Refining a nanobody against a DUF6881 protein

The starting design was a nanobody of 126 residues, modelled against a DUF6881 domain-containing protein from Melghirimyces algeriensis. All structures and binding outcomes here were computed, not measured. Numbering runs sequentially along each chain rather than following an antibody scheme.

Target sequence: MRYILCHWIQEDLDEPVKIYSEVDEEGHELRKVEVYRDGTADYATQEVAVGQAGLALILFPSIEEINMDSETVAEEISPAEFKNIWKKYVG

Starting nanobody: QVQLVESGGGLVQAGGSLRLSCAVSGRTVSDYSMGWFRQAPGKEREFVAGISGRRGSTYVADSAKGRFTISRDNAKNSVYLQMDSLKPEDTALYYCAAGGNIDTPFLKIESLYEYWGQGTQVTVSS

This is the structural model for those sequences.
């Protein structure tokens, strides 16, 4: 299981600025939290989608692919960090 | 099987407009994130614009921002690229592509798209 934080560095769009993803070894996204500039968040699981969030229906891109330009910056995060984010926004 | 067929390309003068269409068959267009990519001679294929499947959010590359608009028509099972204020630099083969749900910031990532059309040529003369 991999946990990925992607920062979307832009100021023109009312879209999520942080995307936290739980991704299995095969590249399937299992859970996601999308955090907006105002600090509100949407989330999704395989069974539930809240707000504008929805799980990727493609294999999740590699960190290298996301980091090809400066507008999107991704890093792997710890399971503990993802768990804290999930608890904060989802419960 | 999903098939994508682009149309609407052609020759146009600088400052003119074209509307590209991408007809989707085999599946409902709203099930997919859709993107427009282009490739000029001697260059790598580049992202132009995309629309996310679930959200319907749009994302336009900087080179096309303010000039191009992507839209989806579910009744016609099609995606459109409205291209205004065309420049000679917009000359390229334009491809429609489809993938499963792709997060809006990732619409620019070419490798996420499973299905591709054959392309429609756009030529902008000075």
């Amino acid at each position: 299981m991999r946990y990925i934080l992607c920062h979307w560095i832009q100021e023109d769009l009312d879209e999520p600025v942080k995307i936290y993803s739980e991704v299995d070894e095969e590249g399937h996204e299992l859970r996601k939290v999308e955090v907006y500039r105002d600090g509100t968040a949407d989330y999704a699981t395989q069974e539930v989608a809240v707000g504008q969030a929805g799980l990727a229906l493609i294999l999740f891109p590699s960190i290298e692919e996301i980091n090809m330009d400066s507008e999107t910056v991704a890093e792997e995060i710890s399971p503990a960090e993802f768990k804290n984010i999930w608890k904060k926004y989802v419960g | 099987q999903v098939q994508l067929v682009e149309s609407g390309g052609g020759l146009v003068q600088a400052g003119g407009s074209l509307r590209l269409s991408c007809a989707v068959s085999g599946r409902t267009v709203s099930d997919y994130s859709m993107g427009w990519f282009r490739q000029a001679p001697g260059k790598e294929r580049e992202f132009v614009a995309g629309i996310s499947g679930r959200r319907g959010s749009t994302y336009v590359a900087d080179s096309a921002k303010g000039r191009f608009t992507i839209s989806r028509d579910n009744a016609k099972n099609s995606v459109y690229l409205q291209m205004d204020s065309l420049k000679p630099e917009d000359t390229a083969l334009y491809y429609c592509a489809a993938g499963g749900n792709i997060d809006t910031p990732f619409l620019k990532i070419e490798s996420l798209y499973e299905y591709w059309g054959q392309g429609t040529q756009v030529t902008v003369s000075s």

The nanobody sat on the target mainly through two loops. CDR3 lay across a largely hydrophobic surface that included the target's Trp8, Ile19, Ile58, Pro61 and Ile66, while CDR2 made polar contacts with the target's Glu15, Glu34 and Glu71. Each candidate carried one new nanobody mutation and was compared with the best design so far.

The first candidate changed isoleucine 109 to valine in CDR3, where the isoleucine touched the target's Pro61, Glu65 and Ile66. It was predicted to bind more weakly and was dropped. Valine reached only Glu65, so the shorter side chain probably left hydrophobic surface uncovered.

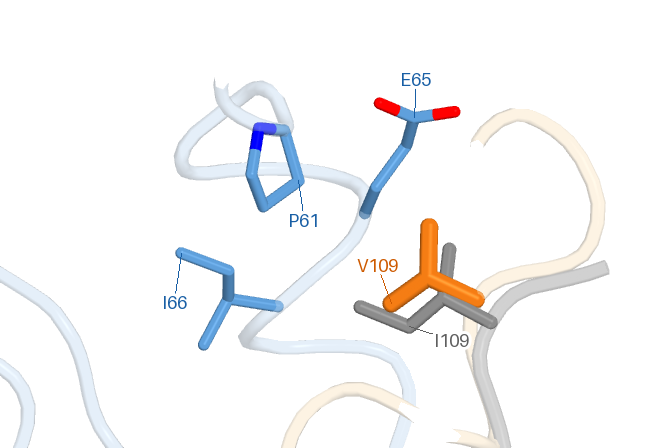
Isoleucine 109 (gray) to valine (orange), with the target's Pro61, Glu65 and Ile66 (blue). Each close-up shows one of several predicted models, with close polar atoms joined by dashes; the text goes by what most predictions agree on, which may be fewer bonds.

Next came aspartate 103 to phenylalanine. This CDR3 aspartate touched the target's Ile19 and formed a salt bridge with its Lys32, despite lying near the like charges of Glu29 and Glu34. The modelled interface deteriorated, and aspartate stayed. The ring met the target's Trp8, Pro16 and Ile19, but apparently could not make up for the lost salt bridge.

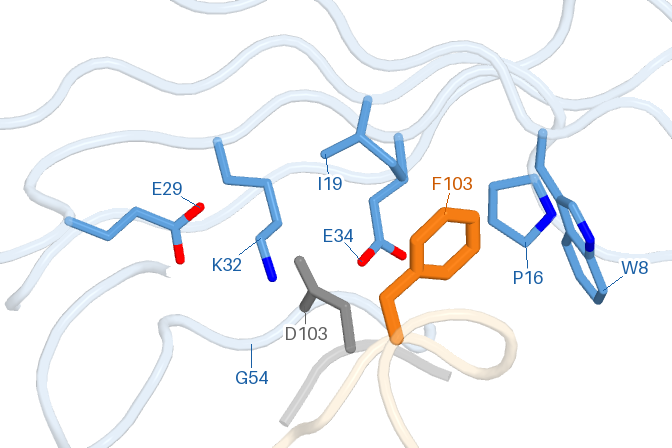
Aspartate 103 to phenylalanine, with the target's Trp8, Pro16, Ile19 and Lys32.

Another CDR3 candidate took proline 105 to methionine, at a position resting against the target's Trp8 and Ile19. This was predicted to boost binding and became the best design so far. Methionine kept both contacts and extended to the target's Cys6 and Thr72, while the nanobody's Thr104 gained a hydrogen bond to the target's Glu15. A long, flexible, nonpolar side chain likely filled the space better.

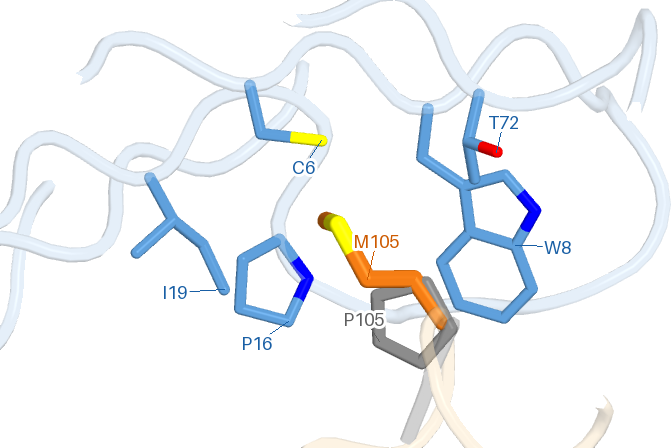
Proline 105 to methionine, with the target's Cys6, Trp8, Ile19 and Thr72.

With Met105 in place, the next mutation was leucine 112 to isoleucine, where the CDR3 leucine contacted the target's Ile58 and Pro61. The candidate ranked higher and was carried forward. Isoleucine touched only Ile58, so its own contacts did not explain the gain. Its branching close to the backbone may have favored a better loop shape.

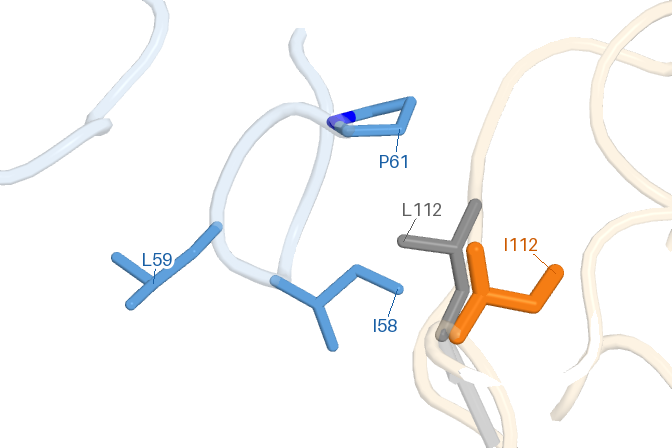
Leucine 112 to isoleucine, with the target's Ile58, Leu59 and Pro61.

Changing methionine 105 to proline then restored an original residue, where the methionine now touched the target's Trp8, Ile19 and Thr72. The result was a large predicted loss, so methionine remained. Proline fell short of Thr72, and the nanobody's Thr104 lost its hold on the target's Glu15, suggesting that methionine also helped position its neighbor.

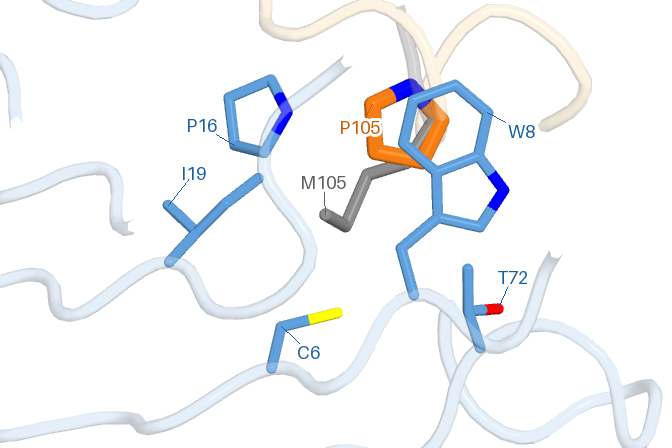
Methionine 105 to proline, with the target's Trp8, Ile19 and Thr72.

In CDR2, the mutation serine 52 to asparagine replaced a residue with no consistent target contact. The modelled interface improved, and Asn52 joined Met105 and Ile112 in the best design so far. Asparagine made no lasting contact either, but the nanobody's Arg55 gained a hydrogen bond to the target's Gln52 backbone, while its Arg54 lost a salt bridge to the target's Glu34. The benefit was presumably indirect, through the shape of the loop.

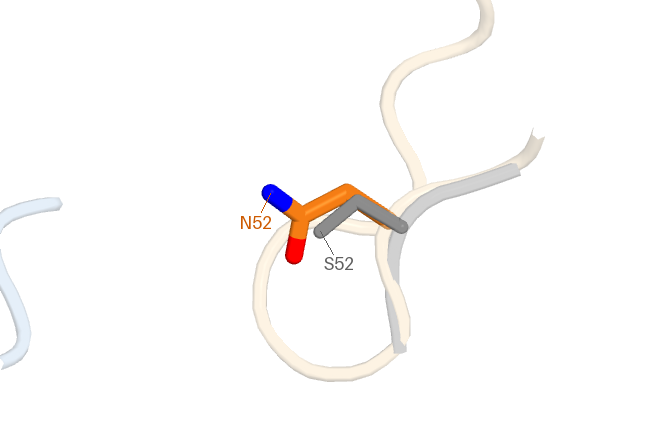
Serine 52 to asparagine, with no target residue close enough to be drawn.

On this background, methionine 105 to proline was tried again, the methionine still meeting the target's Trp8, Ile19 and Thr72. It was predicted to diminish binding and was discarded. Proline again missed Thr72, this time with no other contacts changing, which supported the value of the longer side chain itself.

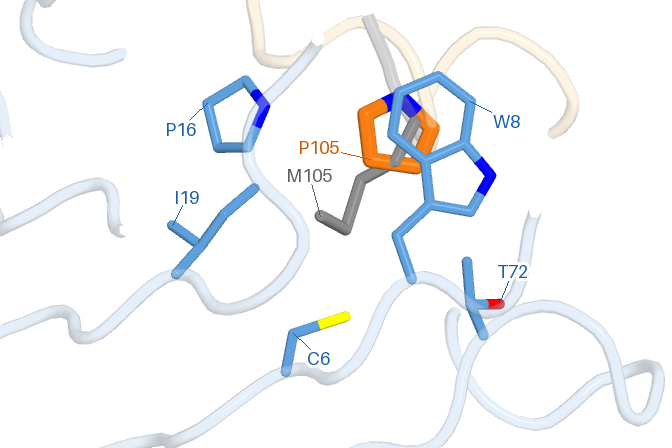
Methionine 105 to proline in the Asn52 design, with the target's Trp8, Ile19 and Thr72.

The following candidate changed serine 57 to arginine in CDR2, where the serine hydrogen-bonded to the target's Glu15. It ranked lower, and serine was retained. Arginine formed a salt bridge with Glu15 and a hydrogen bond to the target's Asp14 backbone, but the nanobody's Arg55 lost its links to the target's Glu34 and Gln52. The bulky newcomer seemed to disturb a more useful network.

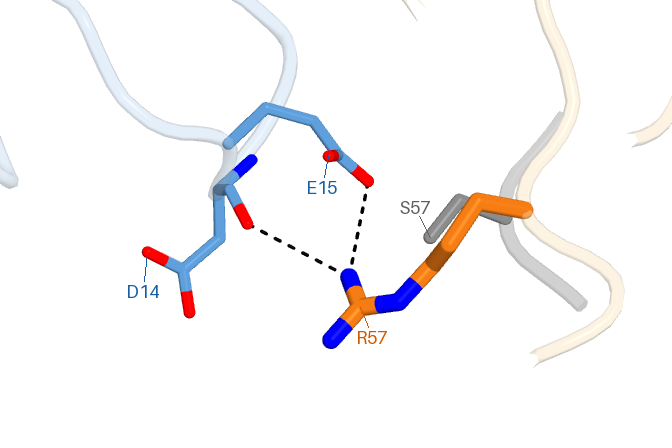
Serine 57 to arginine, with the target's Asp14 and Glu15.

Back in CDR3, serine 111 to glycine removed a hydroxyl from a position that hydrogen-bonded to the target's Glu65. Predicted binding was essentially unchanged, so serine stayed. Glycine only grazed Glu65, implying that the bond contributed little.

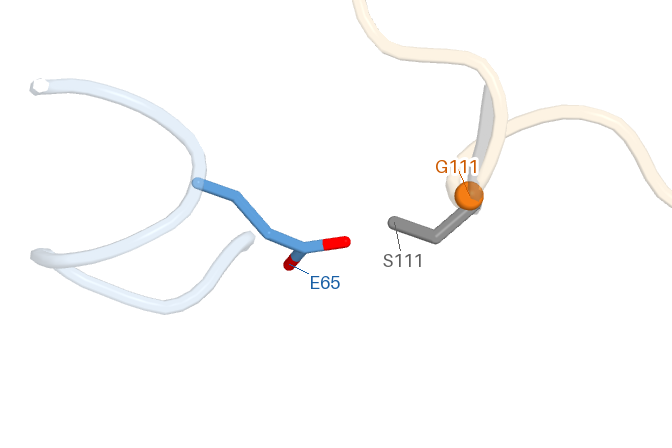
Serine 111 to glycine, with the target's Glu65.

Next was isoleucine 112 to leucine, returning the original residue to a position that leaned on the target's Ile58. This candidate was predicted to bind much more weakly and was dropped. Leucine regained the target's Pro61, but the nanobody's Ile102 lost contact with both Pro61 and Ala56 of the target. Isoleucine may have let the rest of CDR3 settle more closely.

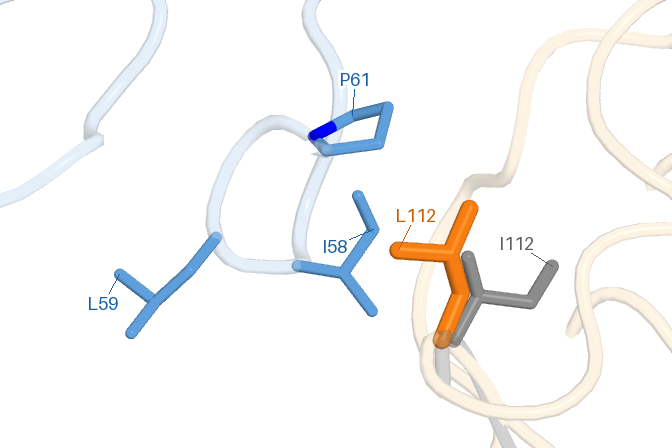
Isoleucine 112 to leucine, with the target's Ile58, Leu59 and Pro61.

The mutation threonine 104 to aspartate altered a CDR3 residue that touched the target's Trp8 and hydrogen-bonded to its Glu15. The modelled interface deteriorated, and threonine was kept. Aspartate lost the bond and placed a negative charge beside Glu15, while the nanobody's Arg55 let go of the target's Glu34 and Tyr36 and the Gln52 backbone. Repulsion in this acidic area likely contributed.

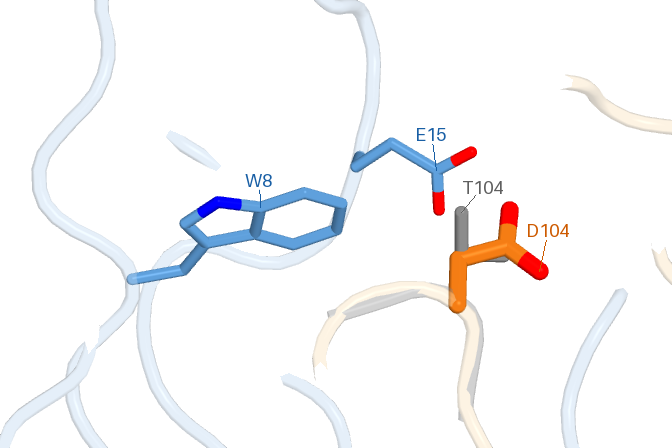
Threonine 104 to aspartate, with the target's Trp8 and Glu15.

Then came aspartate 103 to histidine, at the residue that touched the target's Ile19 and paired with its Lys32. The candidate ranked far lower and was set aside. Histidine contacted the target's Trp8 and Ile19 but, like phenylalanine, gave up the salt bridge. Pairing with Lys32 appeared to matter more than relieving repulsion from the nearby glutamates.

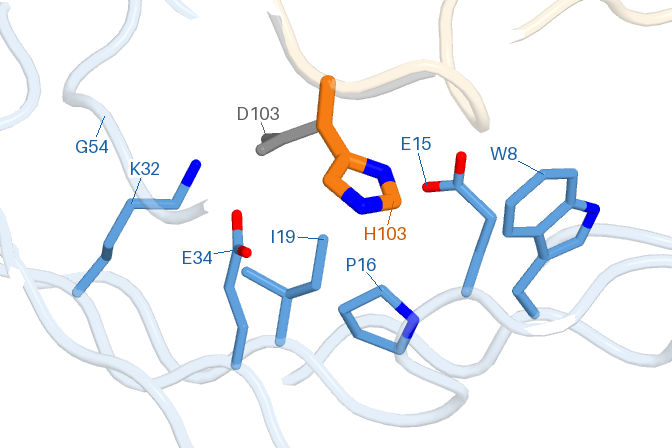
Aspartate 103 to histidine, with the target's Trp8, Ile19, Lys32 and Glu34.

Another candidate changed isoleucine 109 to leucine, where the isoleucine met the target's Pro61, Glu65 and Ile66. It ranked about level, leaving isoleucine in place. Leucine lost Ile66 but, unlike valine, kept Pro61, suggesting that reaching this proline was what counted.

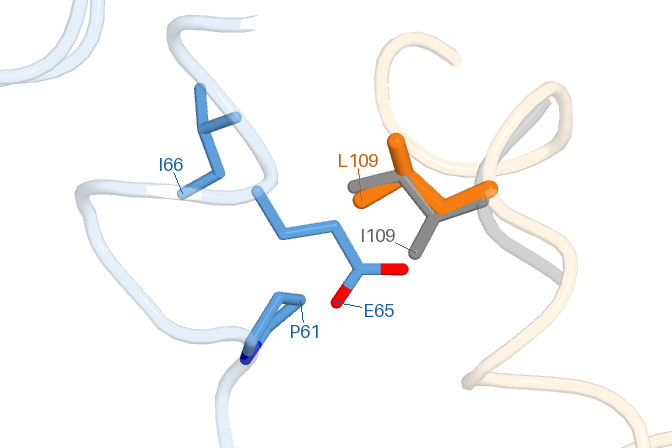
Isoleucine 109 to leucine, with the target's Pro61, Glu65 and Ile66.

In CDR2, tyrosine 59 to glutamine replaced a residue that lay against the target's Trp8 and hydrogen-bonded to its Glu71. Predicted binding held steady, and tyrosine stayed. Glutamine kept only the Trp8 contact, but the nanobody's Lys108 shifted from the target's Thr72 to a salt bridge with Glu71, perhaps compensating.

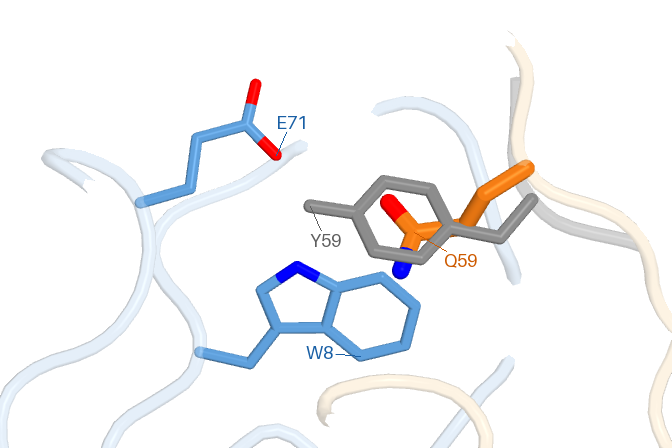
Tyrosine 59 to glutamine, with the target's Trp8 and Glu71.

The CDR2 mutation arginine 54 to serine shortened a residue that rested along the target's Ala53 and Gly54 and hydrogen-bonded to the backbone of its Gln52 and Ala53. It brought a predicted loss and was not kept. Serine made no lasting target contact, probably because it was too short to reach that loop.

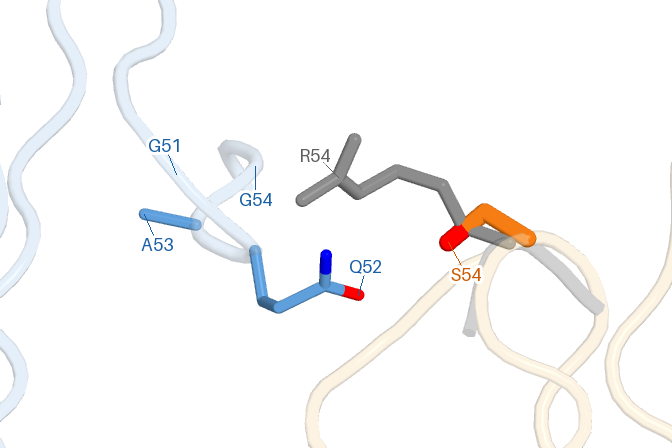
Arginine 54 to serine, with the target's Gln52, Ala53 and Gly54.

A further candidate took serine 111 to proline, again at the hydrogen bond to the target's Glu65. It was predicted to bind more weakly and was dropped. Proline touched Glu65 without bonding to it. Since glycine had also lost the bond without penalty, the likelier cause was proline's rigid ring or its lack of a backbone NH.

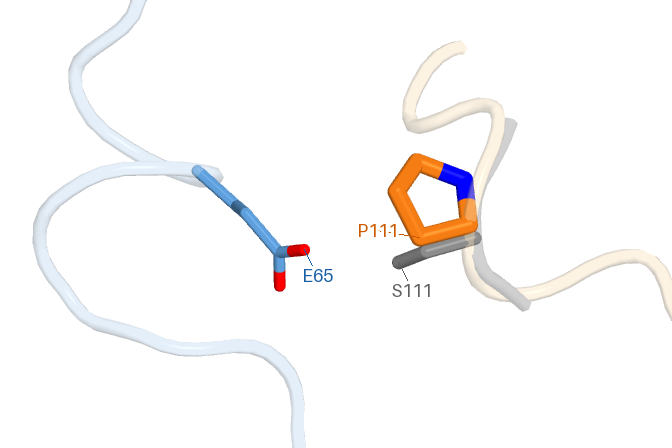
Serine 111 to proline, with the target's Glu65.

The mutation threonine 104 to isoleucine revisited the residue that touched the target's Trp8 and bonded to its Glu15. This was predicted to diminish binding, so threonine remained. Isoleucine touched both residues but could not form the hydrogen bond. Together with the aspartate result, this suggested a need for a neutral hydrogen-bond donor.

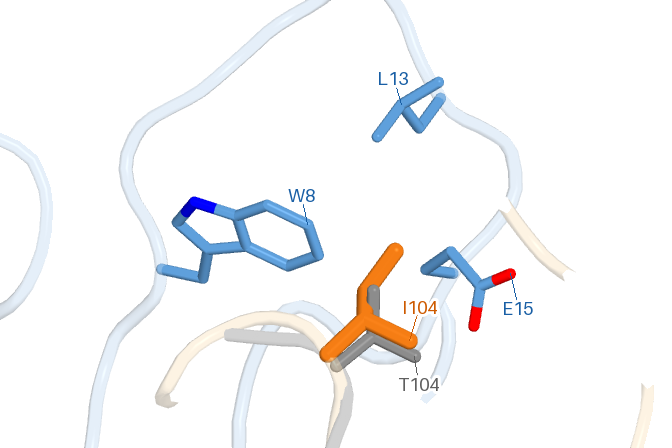
Threonine 104 to isoleucine, with the target's Trp8, Leu13 and Glu15.

The best design overall carried proline 105 to methionine, leucine 112 to isoleucine and serine 52 to asparagine. It ranked far higher than the starting design, and its interface was predicted with confidence.

Final nanobody: QVQLVESGGGLVQAGGSLRLSCAVSGRTVSDYSMGWFRQAPGKEREFVAGINGRRGSTYVADSAKGRFTISRDNAKNSVYLQMDSLKPEDTALYYCAAGGNIDTMFLKIESIYEYWGQGTQVTVSS

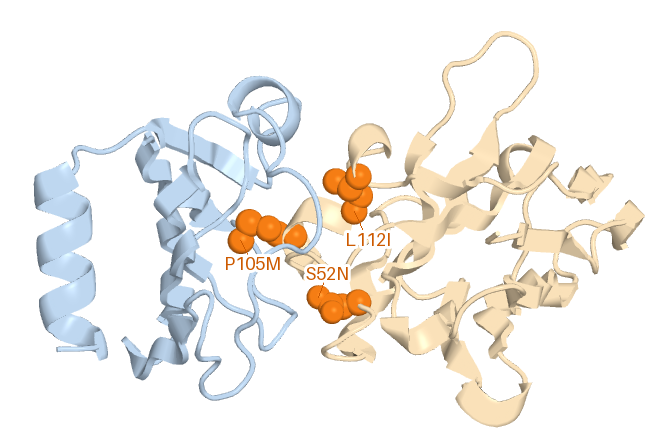
The final complex, with the target in pale blue, the nanobody in pale orange and the side chains that differ from the start as orange spheres.

Against this target, the predictions favor a CDR3 with nonpolar side chains of the right reach and shape: Met105 over the target's Trp8, Ile19 and Thr72, isoleucine or leucine at 109 against its Pro61, and Ile112 against its Ile58. The nanobody's Ile102 and Phe106 share this surface, though neither was varied. Among polar residues, the predictions favor Asp103 for the target's Lys32, the hydroxyls of Thr104 and Ser57 for its Glu15, and the long Arg54 for its loop backbone. They also favor Asn52 within CDR2, and leaving the nanobody's Arg55 undisturbed beside the target's Glu15, Glu34 and Tyr36. Nanobody positions 59 and 111 appear more forgiving, accepting glutamine and glycine respectively. The changes to avoid in the models are rings at 103, an acidic or purely hydrophobic residue at 104, proline at 105 or 111, valine at 109, leucine at 112, a short side chain at 54 and a bulky arginine at 57.